The target is a type II toxin-antitoxin system VapC family toxin from Candidatus Woesearchaeota.

Target sequence, possibly one domain of the protein: MRYFFDTYALVEIAEGSLSYEKYLESDAVTLKDNLAELYYFLLKKYDDKTADFFLDKFSKIAVELPITFIAKAMIFKHNHTKTRFSYIDCLGYIYSLENKRIFLTGDRAFEGMENVELVR

Starting nanobody, numbered sequentially along the chain: QVQLQESGGGLVQAGGSLRLSCAASAALSSFGFMGWYRQAPGKERAAAAAAFGSGTVYAADSVKGRFTISRDNAKNTVYLQMNSLKPEDTAVYYCAAARRRSLGGFYWGQGTQVTVSS

Modelled complex:
Amino acid sequence: MRYFFDTYALVEIAEGSLSYEKYLESDAVTLKDNLAELYYFLLKKYDDKTADFFLDKFSKIAVELPITFIAKAMIFKHNHTKTRFSYIDCLGYIYSLENKRIFLTGDRAFEGMENVELVR
Amino acid sequence: QVQLQESGGGLVQAGGSLRLSCAASAALSSFGFMGWYRQAPGKERAAAAAAFGSGTVYAADSVKGRFTISRDNAKNTVYLQMNSLKPEDTAVYYCAAARRRSLGGFYWGQGTQVTVSS
């Protein structure tokens, strides 16, 4: 199975969530934008050394967002304003659809959406 | 699966010392990060001290000069030497480790209580 790790998934994996153990050997990617969110989370909850360690670890699976996906992601966000998806949520979700990867998240805002595997 | 087991917590008077131990079920060389985090009542878990596989160590500003991390590779054990303890150091102390060569995050111990009385 091929996955996209959103920020929720990255945080759960970093914190050692048992619910996410089966995804650790998967073919997974994430965006640098998701890594920025992860870094800020770890910085606030722990410290910069912890955040540095996980940024380096997950940099191995970081991919570039093609410019052509920006418009699609922002149109998606515009059409879903009531769910209050972040810009980065929309970028990751559209990247996942366009690249035939399952969007892995625990954010209930994505519940019932196409191409989503919800894990809490 | 890695198991981490802390020991050495307890009650100590301010100004005293304790040494915490964390025994790992895997060789310490397999971890890129090992450290100690603490959670005081009503607070989020925060870093106390850590060692990296590179040999780099750090300590949080609040414990710098007072807490020292060390290891015994033969026993797969990491230590936290806590000196000049203050009531503000009262917390549950958790050992944490992360593998160098996988996406896996923290393995956590169960925690050991440290209580520093005035």

All structures here are computed, and each verdict rests on a predicted interface score rather than a measured affinity.

The first candidate carries Arg100Val and Leu103Asn in the nanobody's CDR3, and it is far inferior by the score. In the parent, Arg100 only grazes target Lys57, while Leu103 rests against the target's helical Phe58 and Ile61. The candidate has no reliable docked pose. Polar asparagine plausibly suits that hydrophobic patch poorly, although the two mutations cannot be judged separately.

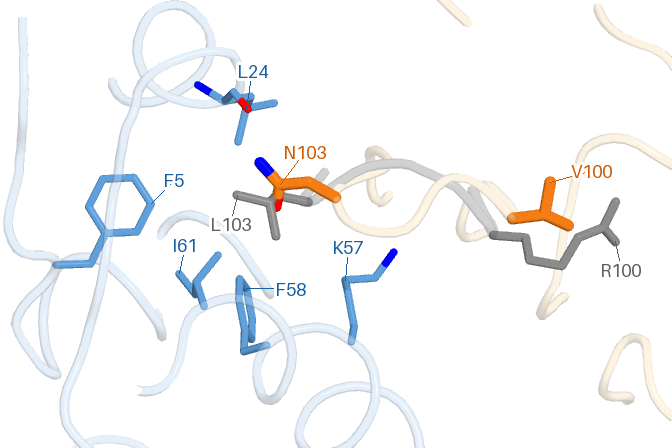
Arg100Val and Leu103Asn, overlaid on the parent's pose near target Lys57, Phe58 and Ile61, with old side chains gray, new ones orange and target residues blue. Only one of the repeated predictions is pictured each time, with dashes for its possible hydrogen bonds; the text goes by what most predictions agree on, which may be fewer bonds.

Combining Leu103Gly with Gly105Arg is predicted to be very harmful. Glycine removes the side chain that meets target Phe58 and Ile61, while arginine adds bulk where the CDR3 backbone hydrogen-bonds to the backbone of target Ile13. Either could explain why the complex can no longer be modelled with confidence.

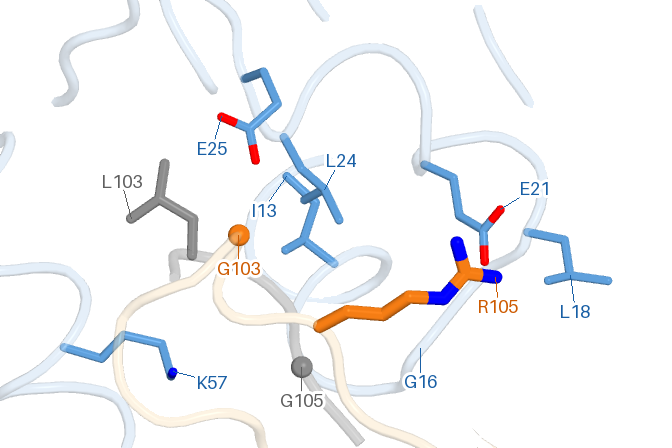
Leu103Gly and Gly105Arg, overlaid on the parent's pose near target Ile13, Leu24 and Lys57.

With Gly105Phe and Phe106Ile, the score falls far below the parent's. These neighbors normally form backbone-to-backbone hydrogen bonds with target Ile13 and Ala14, and the Phe106 ring lies against target Glu15, Thr50 and Phe54. No dependable pose remains, perhaps because shifting a ring one position along the loop disturbs both the pairing and the packing.

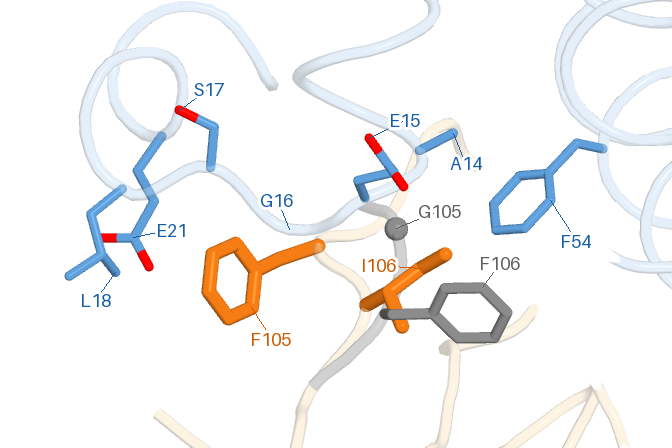
Gly105Phe and Phe106Ile, overlaid on the parent's pose near target Ala14, Glu15 and Phe54.

Leu103Tyr with Gly105Gln also proves far inferior by the score. Both enlarge a side chain, one at the target's Phe58 and Ile61 patch and the other at the backbone bond to target Ile13. Crowding is a reasonable guess, but the pose is too uncertain to locate a clash.

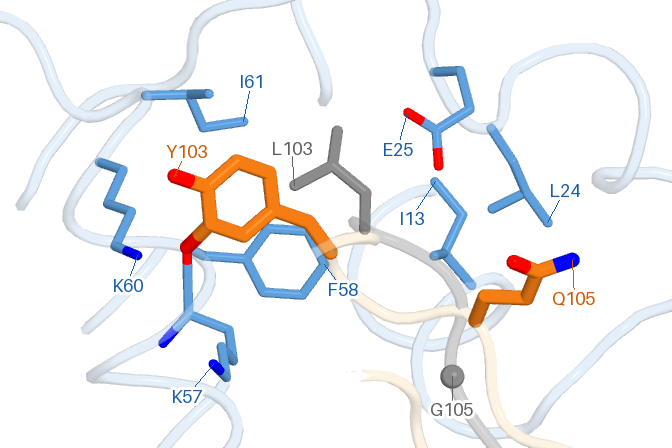
Leu103Tyr and Gly105Gln, with target Ile13, Phe58 and Ile61.

In CDR1, Phe33Tyr is predicted to be harmless but no improvement. Either ring sits against target Phe53, and the added hydroxyl finds no hydrogen-bond partner on the target. Nanobody Phe52 loses its own contact with target Phe53, at no evident cost. The parent is retained.

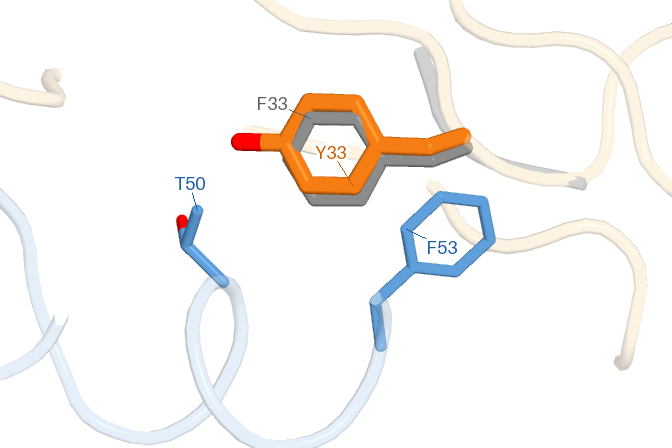
Phe33Tyr, with target Thr50 and Phe53.

Gly104Ile, in CDR3, is predicted to do severe harm. The parent's glycine hydrogen-bonds through its backbone to target Lys57, whereas the candidate has no convincing pose. Glycine fits tight spaces and adopts backbone angles that β-branched isoleucine resists, and the loop may need either property here.

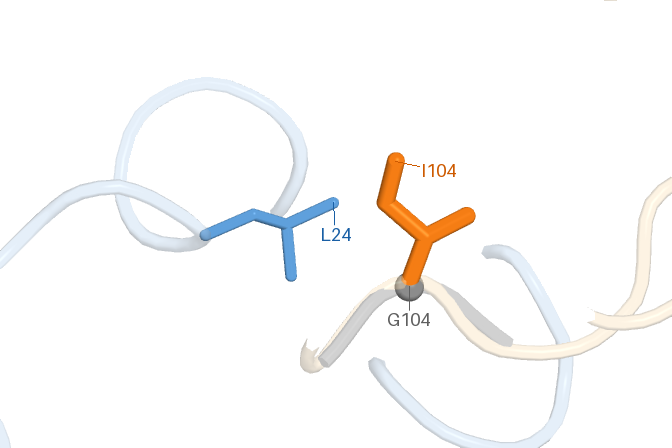
Gly104Ile, with target Leu24.

The pair Ser102Lys and Gly105Val scores far below the parent. Nanobody Ser102 makes another backbone hydrogen bond to target Lys57, and Gly105 pairs with target Ile13. The candidate cannot be placed reliably. A positive charge beside Lys57 could be responsible, as could a branched residue replacing glycine.

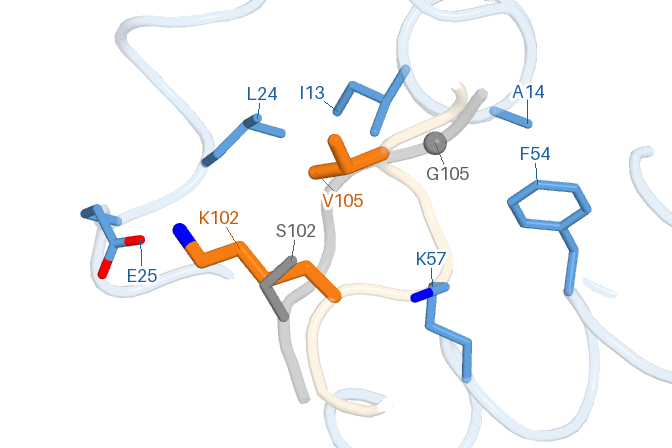
Ser102Lys and Gly105Val, overlaid on the parent's pose near target Ile13, Ala14 and Lys57.

The CDR3 mutation Arg99Tyr is superior by the score, and this candidate becomes the parent. Both residues make the same backbone hydrogen bond to target Lys57, so the contacts do not explain the gain. One possibility is that removing a positive charge eases the approach to the lysine-rich target helix.

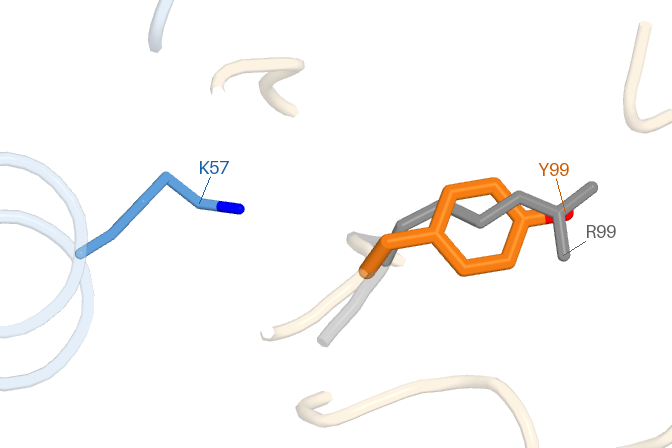
Arg99Tyr, with target Lys57.

Next door, Ala98Arg is predicted to be very harmful. The alanine's methyl group nestles against target Phe53, and with arginine there is no trustworthy pose. A long, charged side chain probably cannot fit into so close a nonpolar contact.

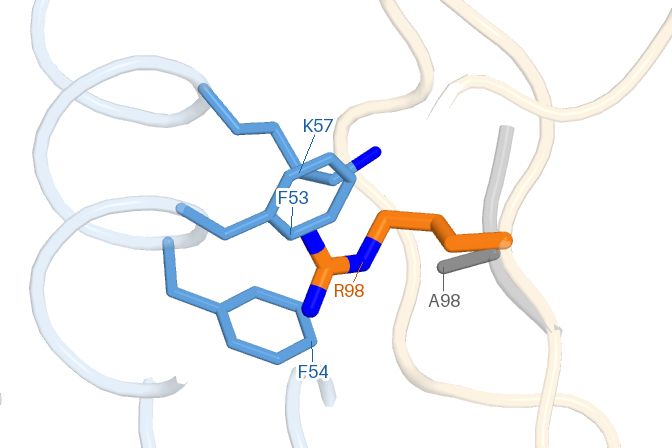
Ala98Arg, overlaid on the parent's pose near target Phe53, Phe54 and Lys57.

Arg101Asp yields a candidate that is far superior by the score. This CDR3 arginine has no consistent contact with the target, but aspartate forms a salt bridge with target Lys60. Reversing the charge plausibly turns repulsion from the basic helix into attraction. The new parent carries both Tyr99 and Asp101.

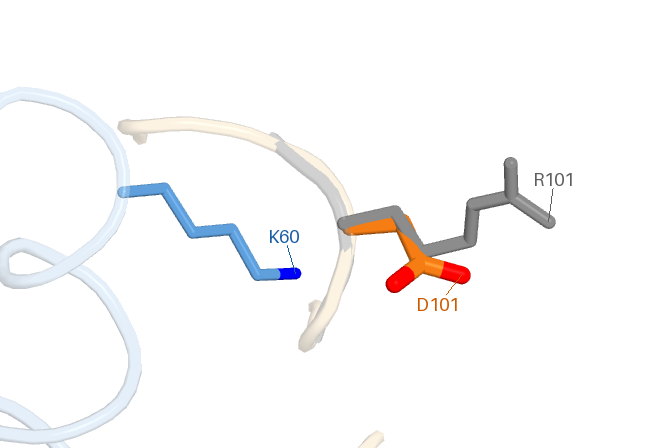
Arg101Asp, with target Lys60.

Introducing Ser102Glu and Leu103Val together is predicted to be severely harmful. In the parent, these positions supply a backbone bond to target Lys57 and packing against target Phe58 and Ile61. The candidate's pose is unresolved. Glutamate might seem suited to the nearby lysines, but it may distort the loop, or valine may be too short for the hydrophobic patch.

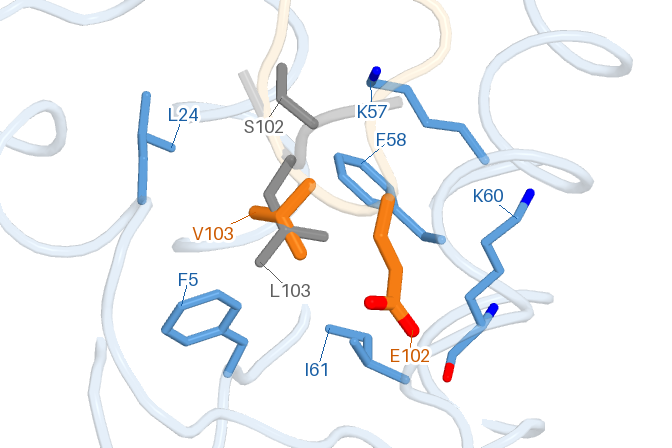
Ser102Glu and Leu103Val, with target Lys57, Phe58 and Ile61.

Leu103Ser alone is far inferior by the score, and it too leaves no credible pose. A small polar residue is ill equipped to cover target Phe58 and Ile61, which suggests that the leucine is an anchor. Because the larger tyrosine also fared badly, albeit with a second mutation, shape may matter as well as hydrophobicity.

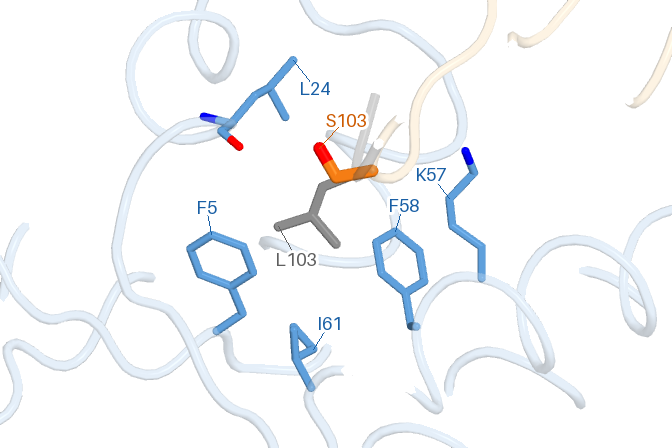
Leu103Ser, overlaid on the parent's pose near target Leu24, Phe58 and Ile61.

The prediction for Phe106Met is that it is harmful. Methionine keeps the backbone bond to target Ala14 and the contact with target Phe54, but trades target Thr50 for Tyr46. A salt bridge that the parent makes between nanobody Arg100 and target Asp56 also disappears. A flexible chain may brace the loop less well than a rigid ring.

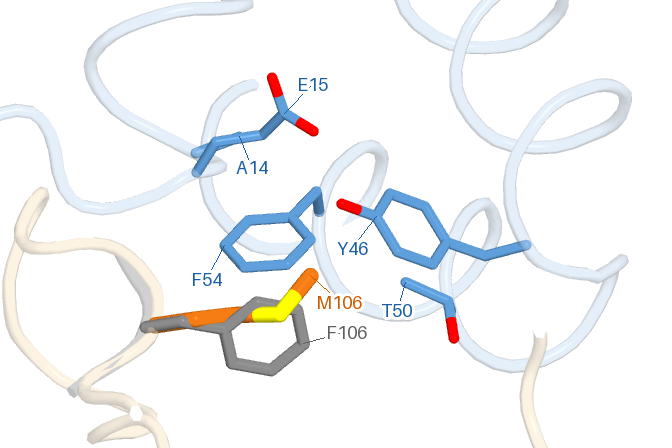
Phe106Met, with target Ala14, Tyr46, Thr50 and Phe54.

In CDR2, Tyr58Trp is inferior by the score. Tryptophan lies against target Lys49 just as tyrosine does, yet two CDR3 salt bridges are lost: Arg100 to target Asp56 and Asp101 to target Lys60. The larger ring may shift the whole nanobody enough to weaken contacts elsewhere.

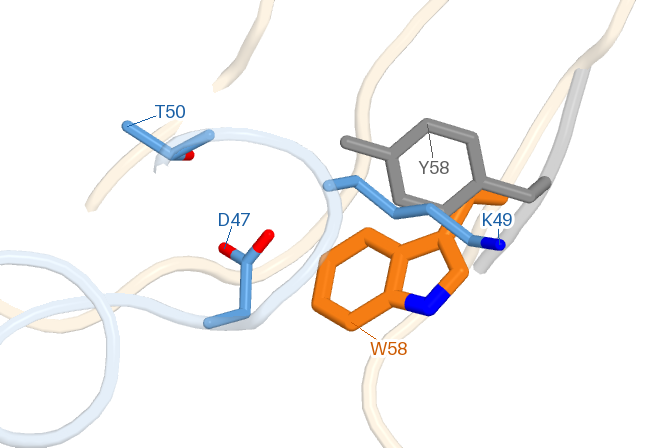
Tyr58Trp, with target Asp47, Lys49 and Thr50.

The reversion Tyr99Arg is predicted to be harmful, so tyrosine stays. The backbone bond to target Lys57 persists, but nanobody Asp101 loses its salt bridge to target Lys60. This agrees with the earlier comparison at position 99 and suggests that the side chain acts indirectly, through the loop's charge or shape.

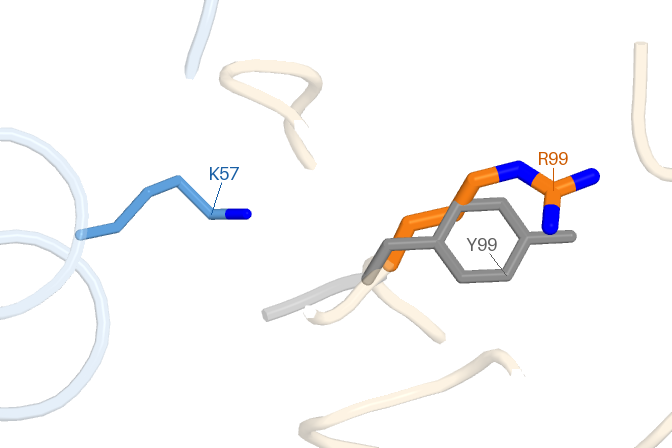
Tyr99Arg, with target Lys57.

Phe33Leu in CDR1 and Gly53Asp in CDR2 are together predicted to be helpful, and both pass into the new parent. Leucine keeps the contact with target Phe53 but gives up the one with target Lys49. Nanobody position 53 has no persistent target contact before or after. Nearby, nanobody Phe52 gains packing against target Thr50 and Phe53, and nanobody Thr56 reaches target Lys49. The smaller leucine may let CDR2 settle closer, or the aspartate may complement the helix's positive charge; neither mutation can take the credit alone.

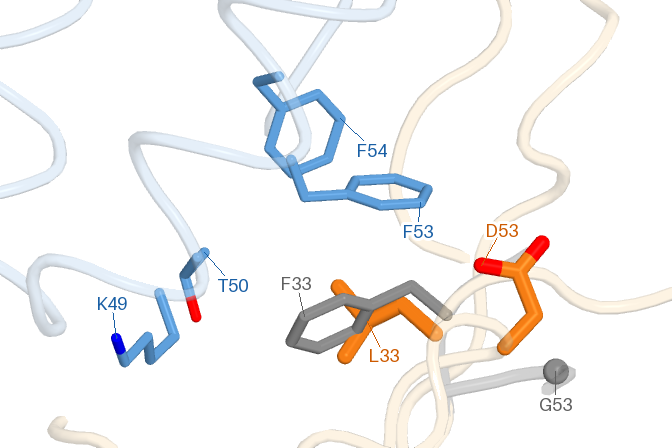
Phe33Leu and Gly53Asp, with target Lys49, Thr50, Phe53 and Phe54.

By the score, Gly105Val on its own is far inferior to this parent. The pose that pairs the glycine's backbone with target Ile13 gives way to no reliable arrangement. Valine is thus enough to cause the predicted damage, and the loop probably needs glycine's small size or conformational freedom here.

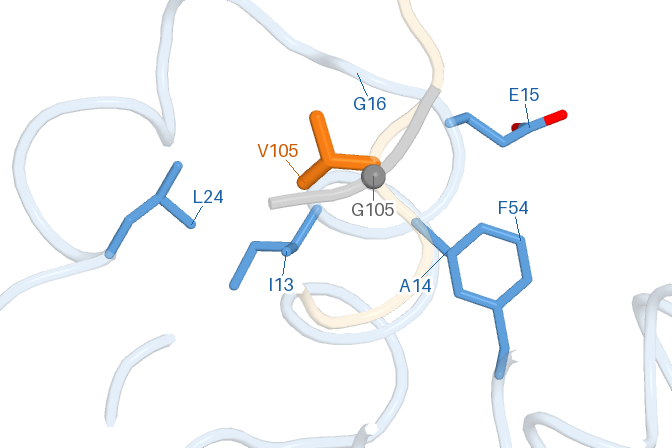
Gly105Val, overlaid on the parent's pose near target Ile13, Ala14 and Leu24.

A candidate with Phe52Gly and Phe106Tyr is predicted to suffer great harm. Glycine forfeits the CDR2 ring's contacts with target Lys49, Thr50 and Phe53. Tyr106 keeps the backbone bond to target Ala14 and the packing on Thr50 and Phe54, and adds a hydrogen bond to Thr50 while losing Glu15. Nanobody Thr56 also leaves target Lys49, and Arg100 leaves target Phe53 and Asp56. The missing ring is the likelier cause, though the mutations are not isolated.

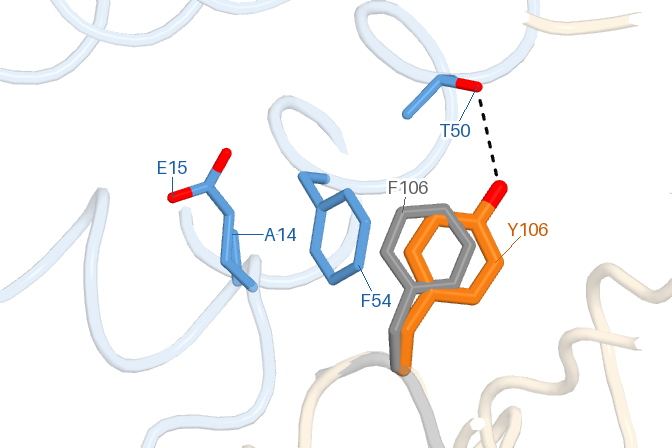
Phe106Tyr, with target Ala14, Glu15, Thr50 and Phe54.

Gly105Trp with Phe106Tyr is far inferior by the score. These positions hold the parent's backbone bonds to target Ile13 and Ala14, and the candidate has no dependable pose. Since Tyr106 allows a docked complex in the preceding candidate, suspicion falls mainly on tryptophan replacing glycine.

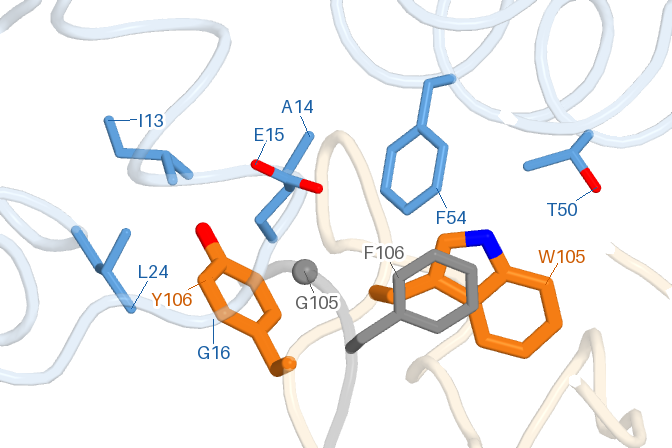
Gly105Trp and Phe106Tyr, overlaid on the parent's pose near target Ile13, Ala14 and Phe54.

The best design therefore carries Phe33Leu, Gly53Asp, Arg99Tyr and Arg101Asp. It is far superior to the starting nanobody by the score, and its interface is predicted with confidence.

Final sequence: QVQLQESGGGLVQAGGSLRLSCAASAALSSFGLMGWYRQAPGKERAAAAAAFDSGTVYAADSVKGRFTISRDNAKNTVYLQMNSLKPEDTAVYYCAAAYRDSLGGFYWGQGTQVTVSS

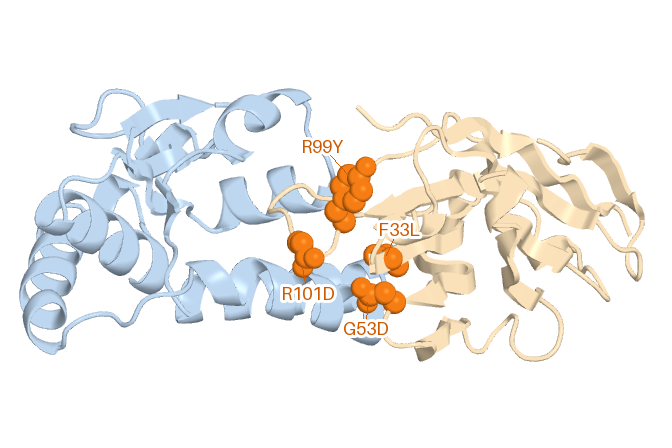
The final complex, with the target pale blue, the nanobody pale orange and side chains that differ from the start as orange spheres.

Against this target, the predictions favor a CDR3 that preserves its backbone hydrogen bonds: from positions 99, 102 and 104 to target Lys57, and from 105 and 106 to target Ile13 and Ala14. That appears to call for glycine at 104 and 105. The preferred nonpolar contacts are a small Ala98 against target Phe53, Leu103 against target Phe58 and Ile61, and aromatic Phe106 against target Thr50 and Phe54.

Outside CDR3, the models favor Leu33, tested only alongside Asp53, with Phe52 and Tyr58 covering the target helix around Lys49 and Phe53. Framework residues Gln1, Tyr37 and Trp108, none of them varied, add hydrogen bonds to target Glu21, Thr50 and Glu15, respectively.

The predictions also favor less positive charge near the target's lysines, with tyrosine at 99 and aspartate at 101, although the salt bridge to target Lys60 is not among the final model's steady contacts. Arg100 remains, paired with target Asp56. The changes to avoid are side chains on the two CDR3 glycines, arginine at 98, tryptophan at 58, methionine at 106 and loss of the leucine at 103, and probably loss of the ring at 52.